Nanobody variants against Leptospira interrogans peptide deformylase

The target, peptide deformylase: MSVRKILRMGDPILRKISEPVTEDEIQTKEFKKLIRDMFDTMRHAEGVGLAAPQIGILKQIVVVGSEDNERYPGTPDVPERIILNPVITPLTKDTSGFWEGCLSVPGMRGYVERPNQIRMQWMDEKGNQFDETIDGYKAIVYQHECDHLQGILYVDRLKDTKLFGFNETLDSSHNVLD

The starting nanobody, a 120-residue VHH: EVQLVESGGGLVKPGGSLRLSCAASGFRPGMFQMAWFRQAPGKEREFVSAIIFGSDTNYADSVKGRFTISRDNAKNSLYLQMNSLRAEDTAVYYCAAGLGIFAKRPFAYWGQGTLVTVSS

Predicted structure:
């Protein structure tokens, strides 16, 4: 088990464009260790997704997965998945809003609106190619994580900067956002 | 301030139906994730249903296929259509609102509840 340091907003690496993963790379021991470390890092930080730039690796690699609905009752599962070289195409102009959080912006939430149905094309760790229509909570997670590969953080997409704050304050019954 | 006011509870026979409403105020329509919880006498409060992302809904296994959650953002209201009611559905039903899964307390605001009694 190897947990990597998660870079925080303000680190210039988080603003760089990530490079595609080649099929030769996915065969290497280094790649397999990186994937294992990314899952360990995501799980340790209790995240539902992690992009490689968040640990300083500028490659188009995203891992996702939330197997523990007991921590967040009422939340749909996100199946464990390794997503390489993703391409996202919005399929609708309709958007849905969600209070997003990010491991690189710890302790905060911000309200973001995103297309609520997308097409995602990607490669898995075995070189298989996928092309699927995705909606619901998974669509938010995938768009959020794939934004990292383009140097985009959810704070860039805030609906209104007044709808952004610290979890402790936002969670208080006495500190309601109007 | 955020206020949640439930209505529509009452006495109903097994197999019957009720529609619960939750009037919400003090926040913009659609910004908060909203849910129904219930608490039967002597039991812990339990999750019933939530609207998480757009029209994305989730249900406890015990109510799937019988209950339907919906929201009217224009009226800032949450609804629970309860069909095929059973004695074990007897509980106080609570409307809840919050910032969703990334918050330490995903549902920070709670109504006072409305009693649903299912009996012969």
């Amino acid at each position: 088990m190897s947990v990597r340091k998660i870079l925080r907003m303000g680190d210039p690496i988080l603003r760089k464009i990530s490079e595609p993963v080649t099929e030769d790379e996915i065969q290497t021991k280094e790649f397999k260790k990186l994937i294992r470390d990314m899952f360990d890092t995501m799980r340790h930080a209790e995240g539902v997704g992690l992009a490689a730039p968040q640990i300083g690796i500028l490659k188009q690699i995203v891992v996702v997965g939330s197997e523990d609905n007991e921590r967040y009752p009422g939340t749909p599962d996100v199946p464990e998945r390794i997503i390489l070289n993703p391409v996202i195409t919005p399929l609708t102009k309709d958007t849905s809003g969600f209070w997003e959080g990010c491991l690189s912006v710890p302790g905060m939430r911000g309200y973001v609106e995103r297309p609520n149905q997308i097409r995602m094309q990607w490669m898995d760790e075995k070189g298989n190619q996928f092309d699927e229509t995705i909606d619901g909570y998974k669509a938010i997670v995938y768009q959020h994580e794939c934004d990292h590969l383009q140097g985009i953080l959810y704070v860039d997409r805030l609906k209104d900067t007044k709808l952004f704050g610290f979890n402790e304050t936002l969670d208080s019954s006495h500190n309601v956002l109007d | 301030e955020v206020q949640l006011v439930e209505s529509g509870g009452g006495l109903v026979k097994p197999g019957g139906s009720l529609r619960l409403s939750c009037a919400a105020s003090g926040f913009r329509p659609g910004m908060f994730q909203m849910a129904w919880f219930r608490q039967a006498p002597g039991k812990e409060r339990e999750f019933v249903s939530a609207i998480i992302f757009g029209s994305d809904t989730n249900y406890a296994d015990s109510v799937k296929g019988r209950f339907t959650i919906s929201r009217d953002n224009a009226k800032n209201s949450l609804y629970l259509q309860m069909n095929s009611l059973r004695a074990e559905d007897t509980a106080v039903y609570y409307c809840a609102a919050g910032l969703g899964i990334f918050a330490k307390r995903p549902f920070a605001y709670w109504g006072q509840g409305t009693l649903v009694t299912v009996s012969s």

The site on the target combines strand residues (Phe98, Trp99, Glu100, Arg109, Tyr111) with a largely hydrophobic helical surface (Tyr137, Ile140, Val141, His144). Target loops add Glu46, Val48, the stretch from Arg71 to Pro76, and several residues between Leu163 and Asp178.

Numbering is sequential along each chain, with no antibody scheme. From here on, target residues are labelled as such, and all others are the nanobody's. Every structure and binding effect described here is a computational prediction, not a measurement.

Candidate 1. With p.Ile52Thr + p.Leu99Met, predicted binding suffers relative to the start. The first mutation puts a smaller, polar side chain in CDR2, and the second trades a branched hydrophobe in CDR3 for a flexible one. Neither this candidate nor the start can be placed reliably on the target, so contacts cannot explain the loss. The start remains the running best.

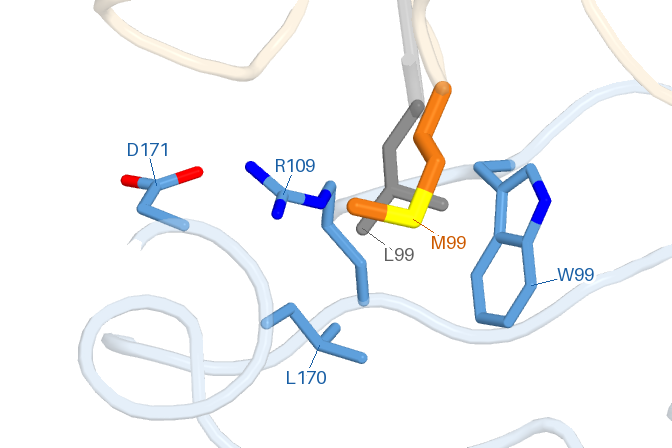
The p.Leu99Met site, with the old side chain gray, the new one orange, and target Trp99, Arg109, Leu170 and Asp171 blue. Throughout, dashed lines are the polar contacts of just the one model drawn; some don't hold up in repeat predictions, and the text doesn't count them.

Candidate 2. Binding under p.Met31Tyr + p.Tyr109Met is predicted to be preserved. CDR1 gains an aromatic ring and CDR3 loses one, but there is still no dependable pose to interpret. Neither mutation is kept.

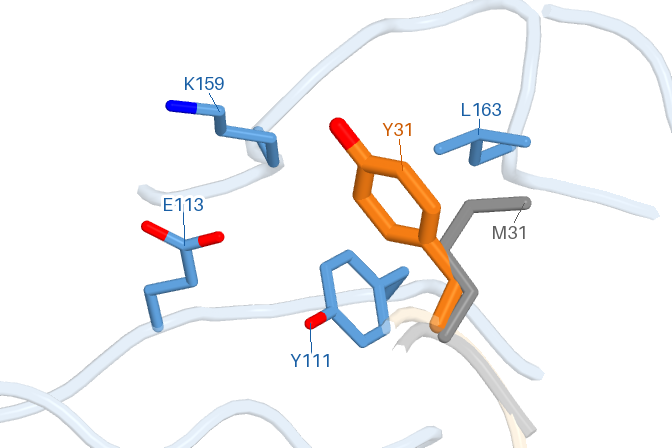
The p.Met31Tyr site with target Tyr111, Glu113, Lys159 and Leu163.

Candidate 3. Versus the running best, p.Phe53Ile + p.Ala108Ser is predicted to bind better, and a credible pose appears. In CDR2, Ile53 rests against target Ser96, Phe98, Tyr137 and Ile140, while Ser108 in CDR3 only grazes target Asp171. A compact aliphatic group may fit beside those target rings more easily than phenylalanine, although the two mutations cannot be credited separately. Both are carried forward.

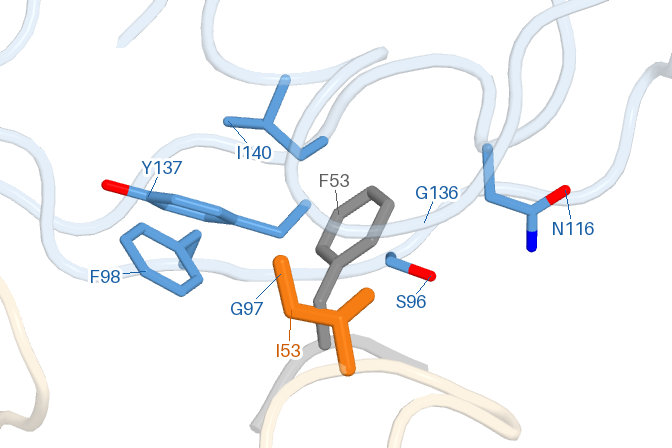
The p.Phe53Ile site with target Ser96, Phe98, Tyr137 and Ile140.

Candidate 4. With p.Ile101Asp + p.Lys104Thr + p.Tyr109Ser applied in CDR3, binding is expected to be maintained. Ile101 lies against target Thr75, Pro76, Phe98 and Tyr137, and aspartate gives up that packing. Thr104 reaches target Glu46 and hydrogen-bonds through its backbone to target Tyr72, which the lysine only brushes. Ser109 bonds to target Ser172, and the shifted pose lets the Gly100 backbone bond to target Arg109. Gains may offset losses, and nothing is kept.

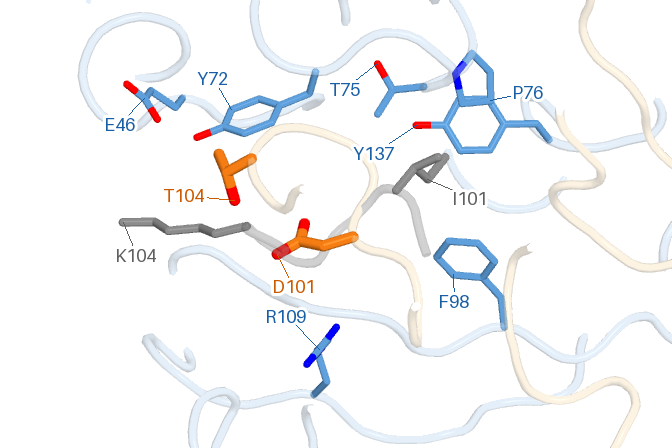
The p.Ile101Asp + p.Lys104Thr sites with target Glu46, Tyr72, Thr75, Phe98 and Tyr137.

Candidate 5. As for p.Phe102Leu + p.Arg105Pro, both in CDR3, predicted binding is essentially unaffected. Leu102 retains the phenylalanine's packing against target Val48, Phe98 and Glu100, but loses target Tyr137 and a backbone hydrogen bond to target Arg109. Pro105 settles against target Tyr72, whereas the arginine scarcely reaches target Asp171. A smaller hydrophobe at 102 seems tolerable when the pose can adjust. The running best stands.

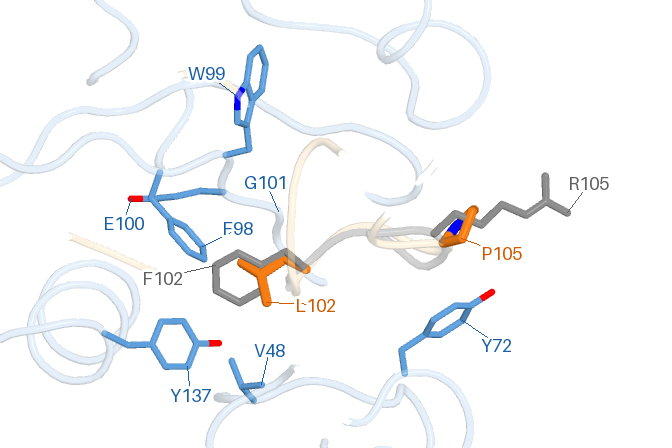
The p.Phe102Leu + p.Arg105Pro sites with target Val48, Tyr72, Phe98 and Glu100.

Candidate 6. Modelled binding under p.Ala103Glu is preserved. This CDR3 alanine makes only glancing contacts, while glutamate forms a salt bridge and a backbone hydrogen bond with target Arg109. The charges are complementary, but the pose moves, separating Met31 from target Trp99 and Ile53 from target Ile140. That may cancel the benefit, and the mutation is dropped.

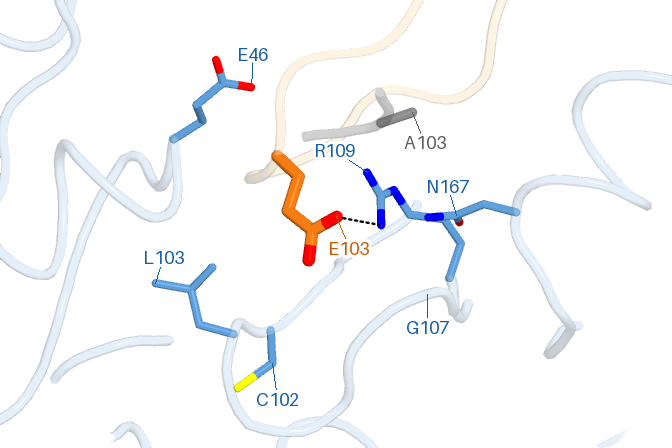
The p.Ala103Glu site, with the old binder laid onto the new pose, near target Glu46, Arg109 and Asn167.

Candidate 7. Versus the running best, p.Met31Trp + p.Asn58Thr + p.Tyr109Asn is predicted to bind about equally well. Met31 lies against target Trp99 and Leu163; the larger indole also reaches target Leu177 and hydrogen-bonds to target Tyr111. Position 58 in CDR2 stays marginal, and Asn109 bonds to the backbone of target Asp171. Meanwhile Phe102 leaves target Val48 as the pose shifts. The broader CDR1 contact comes with no net gain, and the set is not retained.

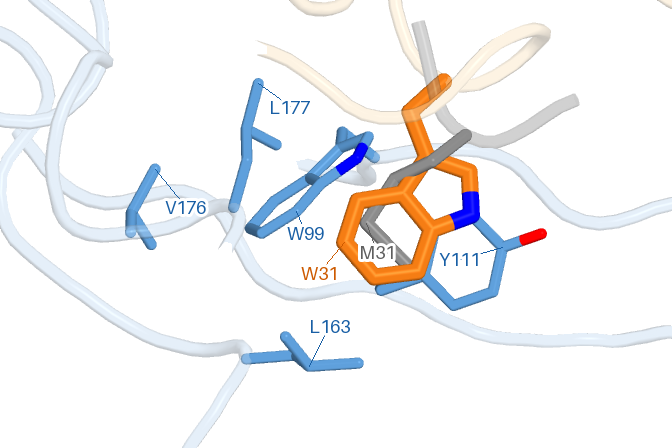
The p.Met31Trp site with target Trp99, Tyr111, Leu163 and Leu177.

Candidate 8. With p.Asp56Glu applied, computed binding is maintained. Either acid at this CDR2 position sits against target Gly136 and hydrogen-bonds to the backbone of target Tyr137, so the extra methylene appears to be accommodated without advantage. Asp56 stays.

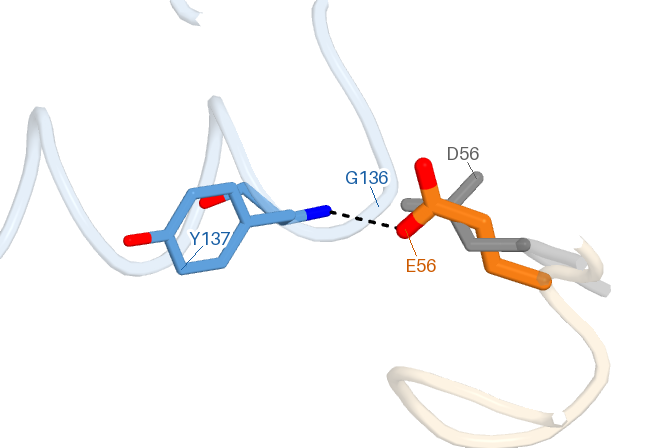
The p.Asp56Glu site with target Gly136 and Tyr137.

Candidate 9. In the case of p.Phe102Gln, predicted binding is about unchanged. The polar amide forfeits the ring's packing against target Val48, Phe98, Glu100 and Tyr137, and merely skims target Arg109. The nanobody resettles, with the Gly26 and Phe27 backbones bonding to target Asp178. This may compensate, though the contacts do not fully explain such tolerance. Phe102 is retained.

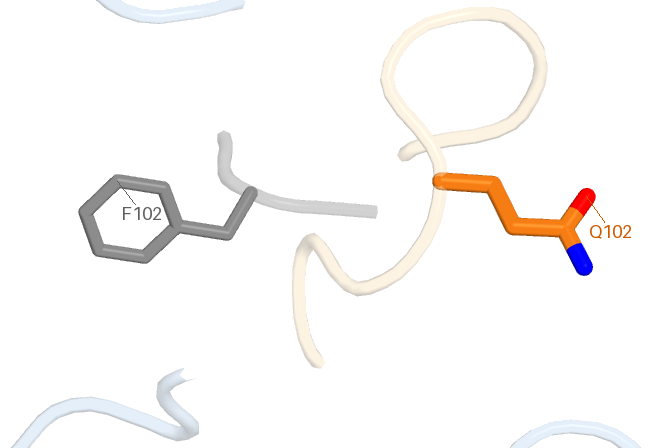
The p.Phe102Gln site, with the old binder laid onto the new pose and no target residue close enough to draw.

Candidate 10. Binding under p.Gly26Val + p.Leu99Val is predicted to be preserved. Position 26 in CDR1 has no persistent contact before or after. Val99, like the leucine, lies against target Trp99 and Leu170, and in the shifted pose its backbone bonds to target Arg109. That nonpolar patch apparently accepts either branched side chain. Neither mutation goes forward.

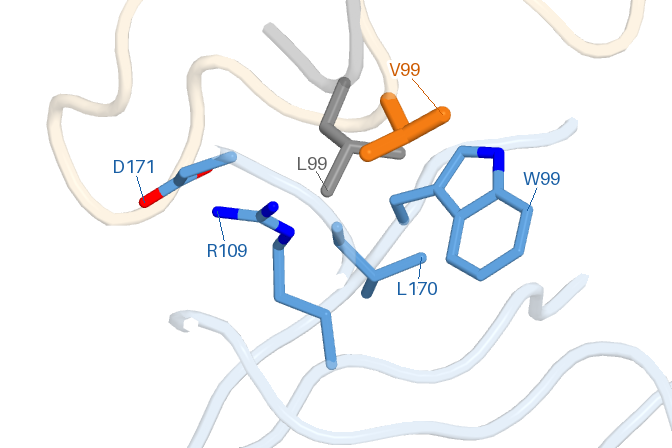
The p.Leu99Val site with target Trp99, Arg109, Leu170 and Asp171.

Candidate 11. Versus the running best, p.Ile53Leu + p.Ala103Tyr + p.Ser108Tyr is predicted to bind worse, and the pose becomes uncertain. Leucine changes the branching of a side chain seated against target Phe98, Tyr137 and Ile140. The tyrosines replace two small residues that both graze target Asp171. Crowding is plausible, but no single mutation can be blamed, and all are discarded.

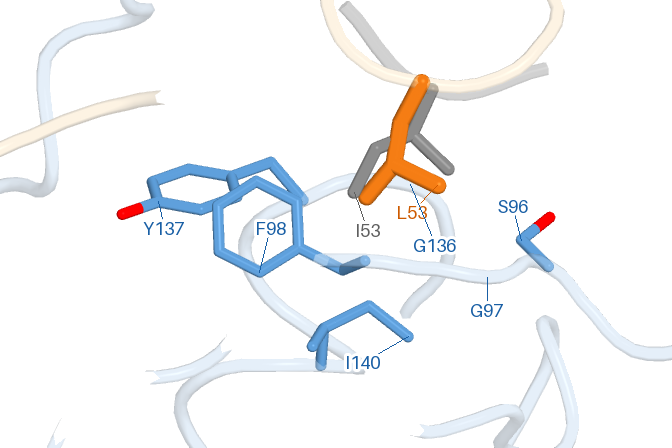
The p.Ile53Leu site with target Ser96, Phe98, Tyr137 and Ile140.

Candidate 12. With p.Met31Arg + p.Lys104Arg applied, binding is expected to be reduced, again without a reliable pose. Arg31 puts a charge where methionine meets target Trp99 and Leu163, while Arg104 keeps the charge of a lightly engaged lysine. Since candidates with tyrosine or tryptophan at 31 hold level, charge is a likelier problem there than size, although Arg104 may contribute. The running best is unchanged.

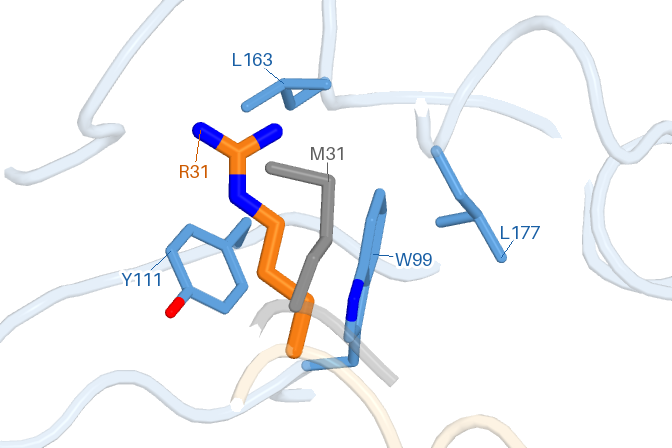
The p.Met31Arg site with target Trp99, Tyr111, Leu163 and Leu177.

Candidate 13. As for p.Phe102Tyr + p.Tyr109Gln, modelled binding is essentially unaffected. Tyr102 still covers target Val48, Phe98 and Glu100, exchanging packing against target Tyr137 for target Gly101 and Arg109. Gln109 replaces faint contacts with a hydrogen bond to the backbone of target Asp171. The pose shifts at some cost to Met31 and Ile53 packing, apparently an even trade, and the pair is set aside.

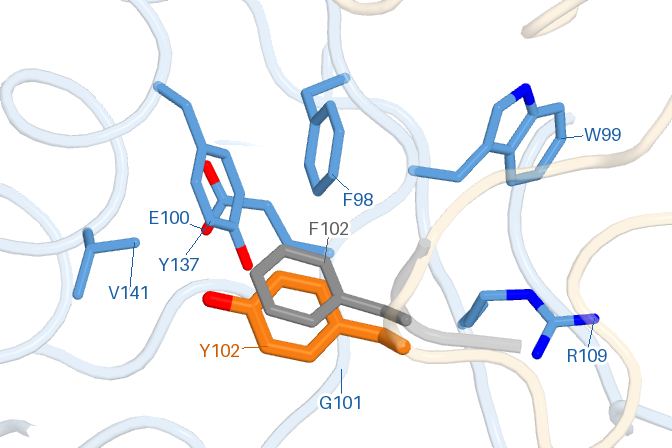
The p.Phe102Tyr site with target Phe98, Glu100, Arg109 and Tyr137.

Candidate 14. Predicted binding under p.Ile101Gly is greatly improved. The isoleucine's packing against target Thr75, Pro76, Phe98 and Tyr137 disappears, and glycine makes only light contacts. The gains are in its neighbours: the Gly100 backbone bonds to target Arg109, and Phe102 reaches target Ile140 and Val141. Removing a β-branched side chain probably gives CDR3 the room or backbone freedom to seat that ring against the hydrophobic helix. Aspartate, tried with other mutations in candidate 4, brings no comparable benefit. Gly101 is carried forward.

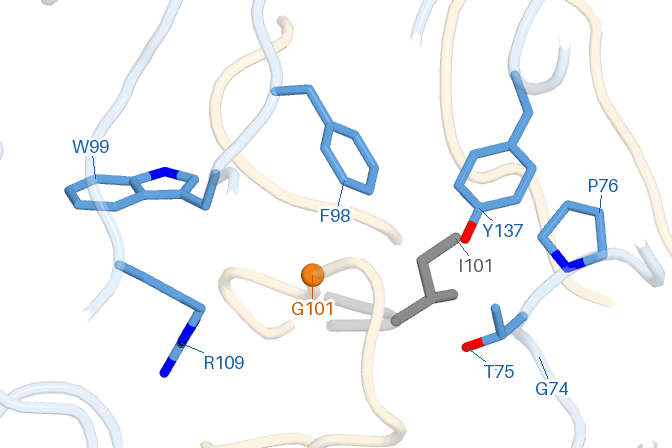
The p.Ile101Gly site with target Thr75, Pro76, Phe98, Arg109 and Tyr137.

Candidate 15. Versus the new running best, p.Asp56Glu + p.Arg105Gln is predicted to bind slightly worse. Glu56 keeps the hydrogen bond to the backbone of target Tyr137 and adds packing there and at target Gly136. Arg105 by now forms a salt bridge with target Asp171 and lies against target Asn167 and Arg109, despite the latter's like charge. Glutamine removes that repulsion but keeps none of the contacts. The pose also shifts, drawing Phe102 off target Phe98, Glu100 and Tyr137. Either loss could explain the small decline, and the running best holds.

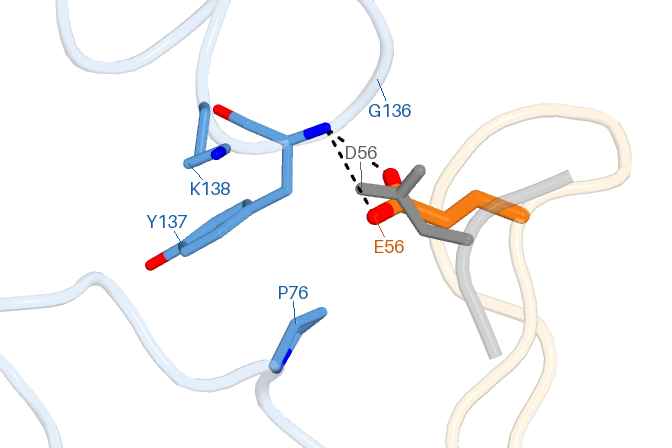
The p.Asp56Glu site with target Pro76, Gly136, Tyr137 and Lys138.

Candidate 16. With p.Ser55Gly + p.Asp56Glu + p.Arg105Gln applied, binding is expected to be enhanced. Glu56 now lies against target Pro76 while keeping its hydrogen bond, and Gln105 meets target Arg109 without a competing charge. In the shifted pose, Gly26 and Arg28 engage the target's C-terminal tail. Only p.Ser55Gly distinguishes this from candidate 15, so it makes the difference in this background, yet neither residue at 55 holds a target contact. The effect is presumably indirect, perhaps a CDR2 turn made easier by glycine. All three mutations are kept.

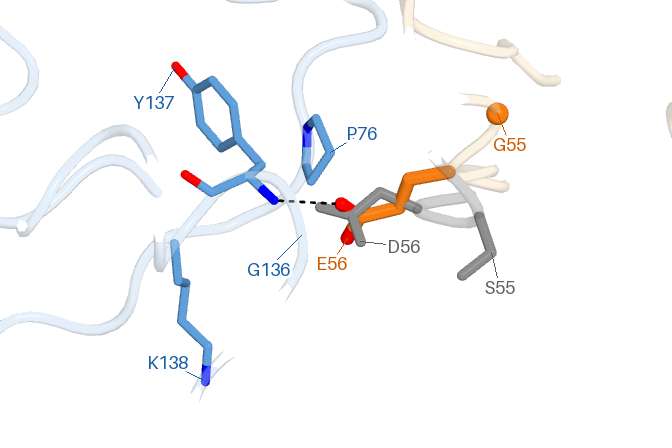
The p.Ser55Gly + p.Asp56Glu sites with target Pro76, Gly136, Tyr137 and Lys138.

Candidate 17. In the case of p.Gly30Ser, predicted binding is about the same. Either residue at this CDR1 position just brushes target Tyr111, and the hydroxyl finds no partner on the target. Elsewhere Ala103 gains some packing while Met31 and Phe47 lose some. Gly30 stays.

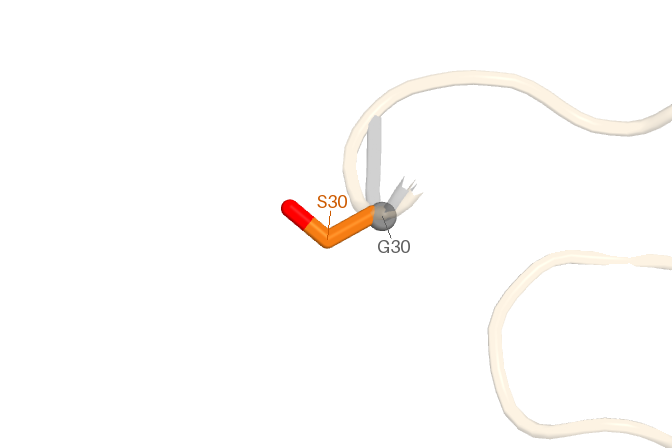
The p.Gly30Ser site, with no target residue close enough to draw.

The overall best is candidate 16, which carries p.Phe53Ile + p.Ser55Gly + p.Asp56Glu + p.Ile101Gly + p.Arg105Gln + p.Ala108Ser. It has a confidently modelled interface and is predicted to bind far better than the start.

Its sequence: EVQLVESGGGLVKPGGSLRLSCAASGFRPGMFQMAWFRQAPGKEREFVSAIIIGGETNYADSVKGRFTISRDNAKNSLYLQMNSLRAEDTAVYYCAAGLGGFAKQPFSYWGQGTLVTVSS

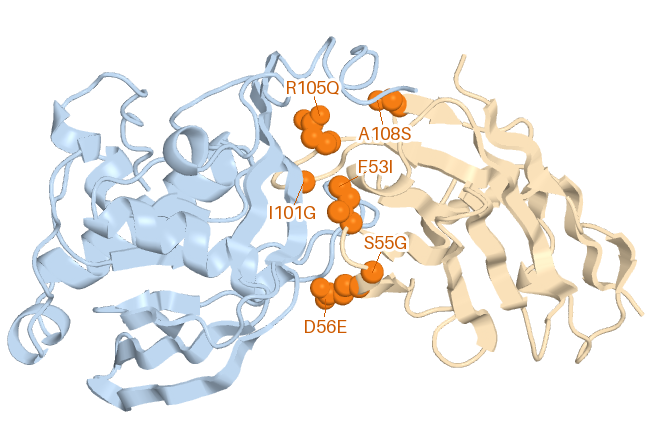
The whole final complex, with the target pale blue, the nanobody pale orange, and side chains that differ from the start as orange spheres.

Against this target, the predictions favor a hydrophobic centre. Phe102 lies against target Tyr137, Ile140, Val141 and His144, although its substitutions are tolerated in the earlier Ile101 background. A branched aliphatic residue at 99 covers target Trp99 and Leu170, and methionine or an aromatic at 31 suits target Trp99, Tyr111 and Leu163. Framework Phe37 and Phe47, with Ala50, Ile52 and Phe107, offer a nonpolar face to the target loop from Pro73 to Pro76, while Phe32 meets target Val176 and Leu177.

Around that centre, the models favor matched polar groups: an acid at 56 for the backbone of target Tyr137, Asn58 for the backbone of target Thr75, Lys104 for target Glu46, and hydrogen-bond donors at 108 and 109 for target Asp171. The CDR1 backbone at 26 and 28 holds the target's tail. The best-isolated preferences are for glycine at 101 and, alongside Glu56 and Gln105, at 55, both probably helping other residues to fit.

The predictions argue against combining bulky rings at 103 and 108, placing a positive charge at 31, or pairing Thr52 with Met99, though each warning rests on mutations made together. They also give little reward for an added salt bridge or a larger contact when the rest of the interface loosens around it.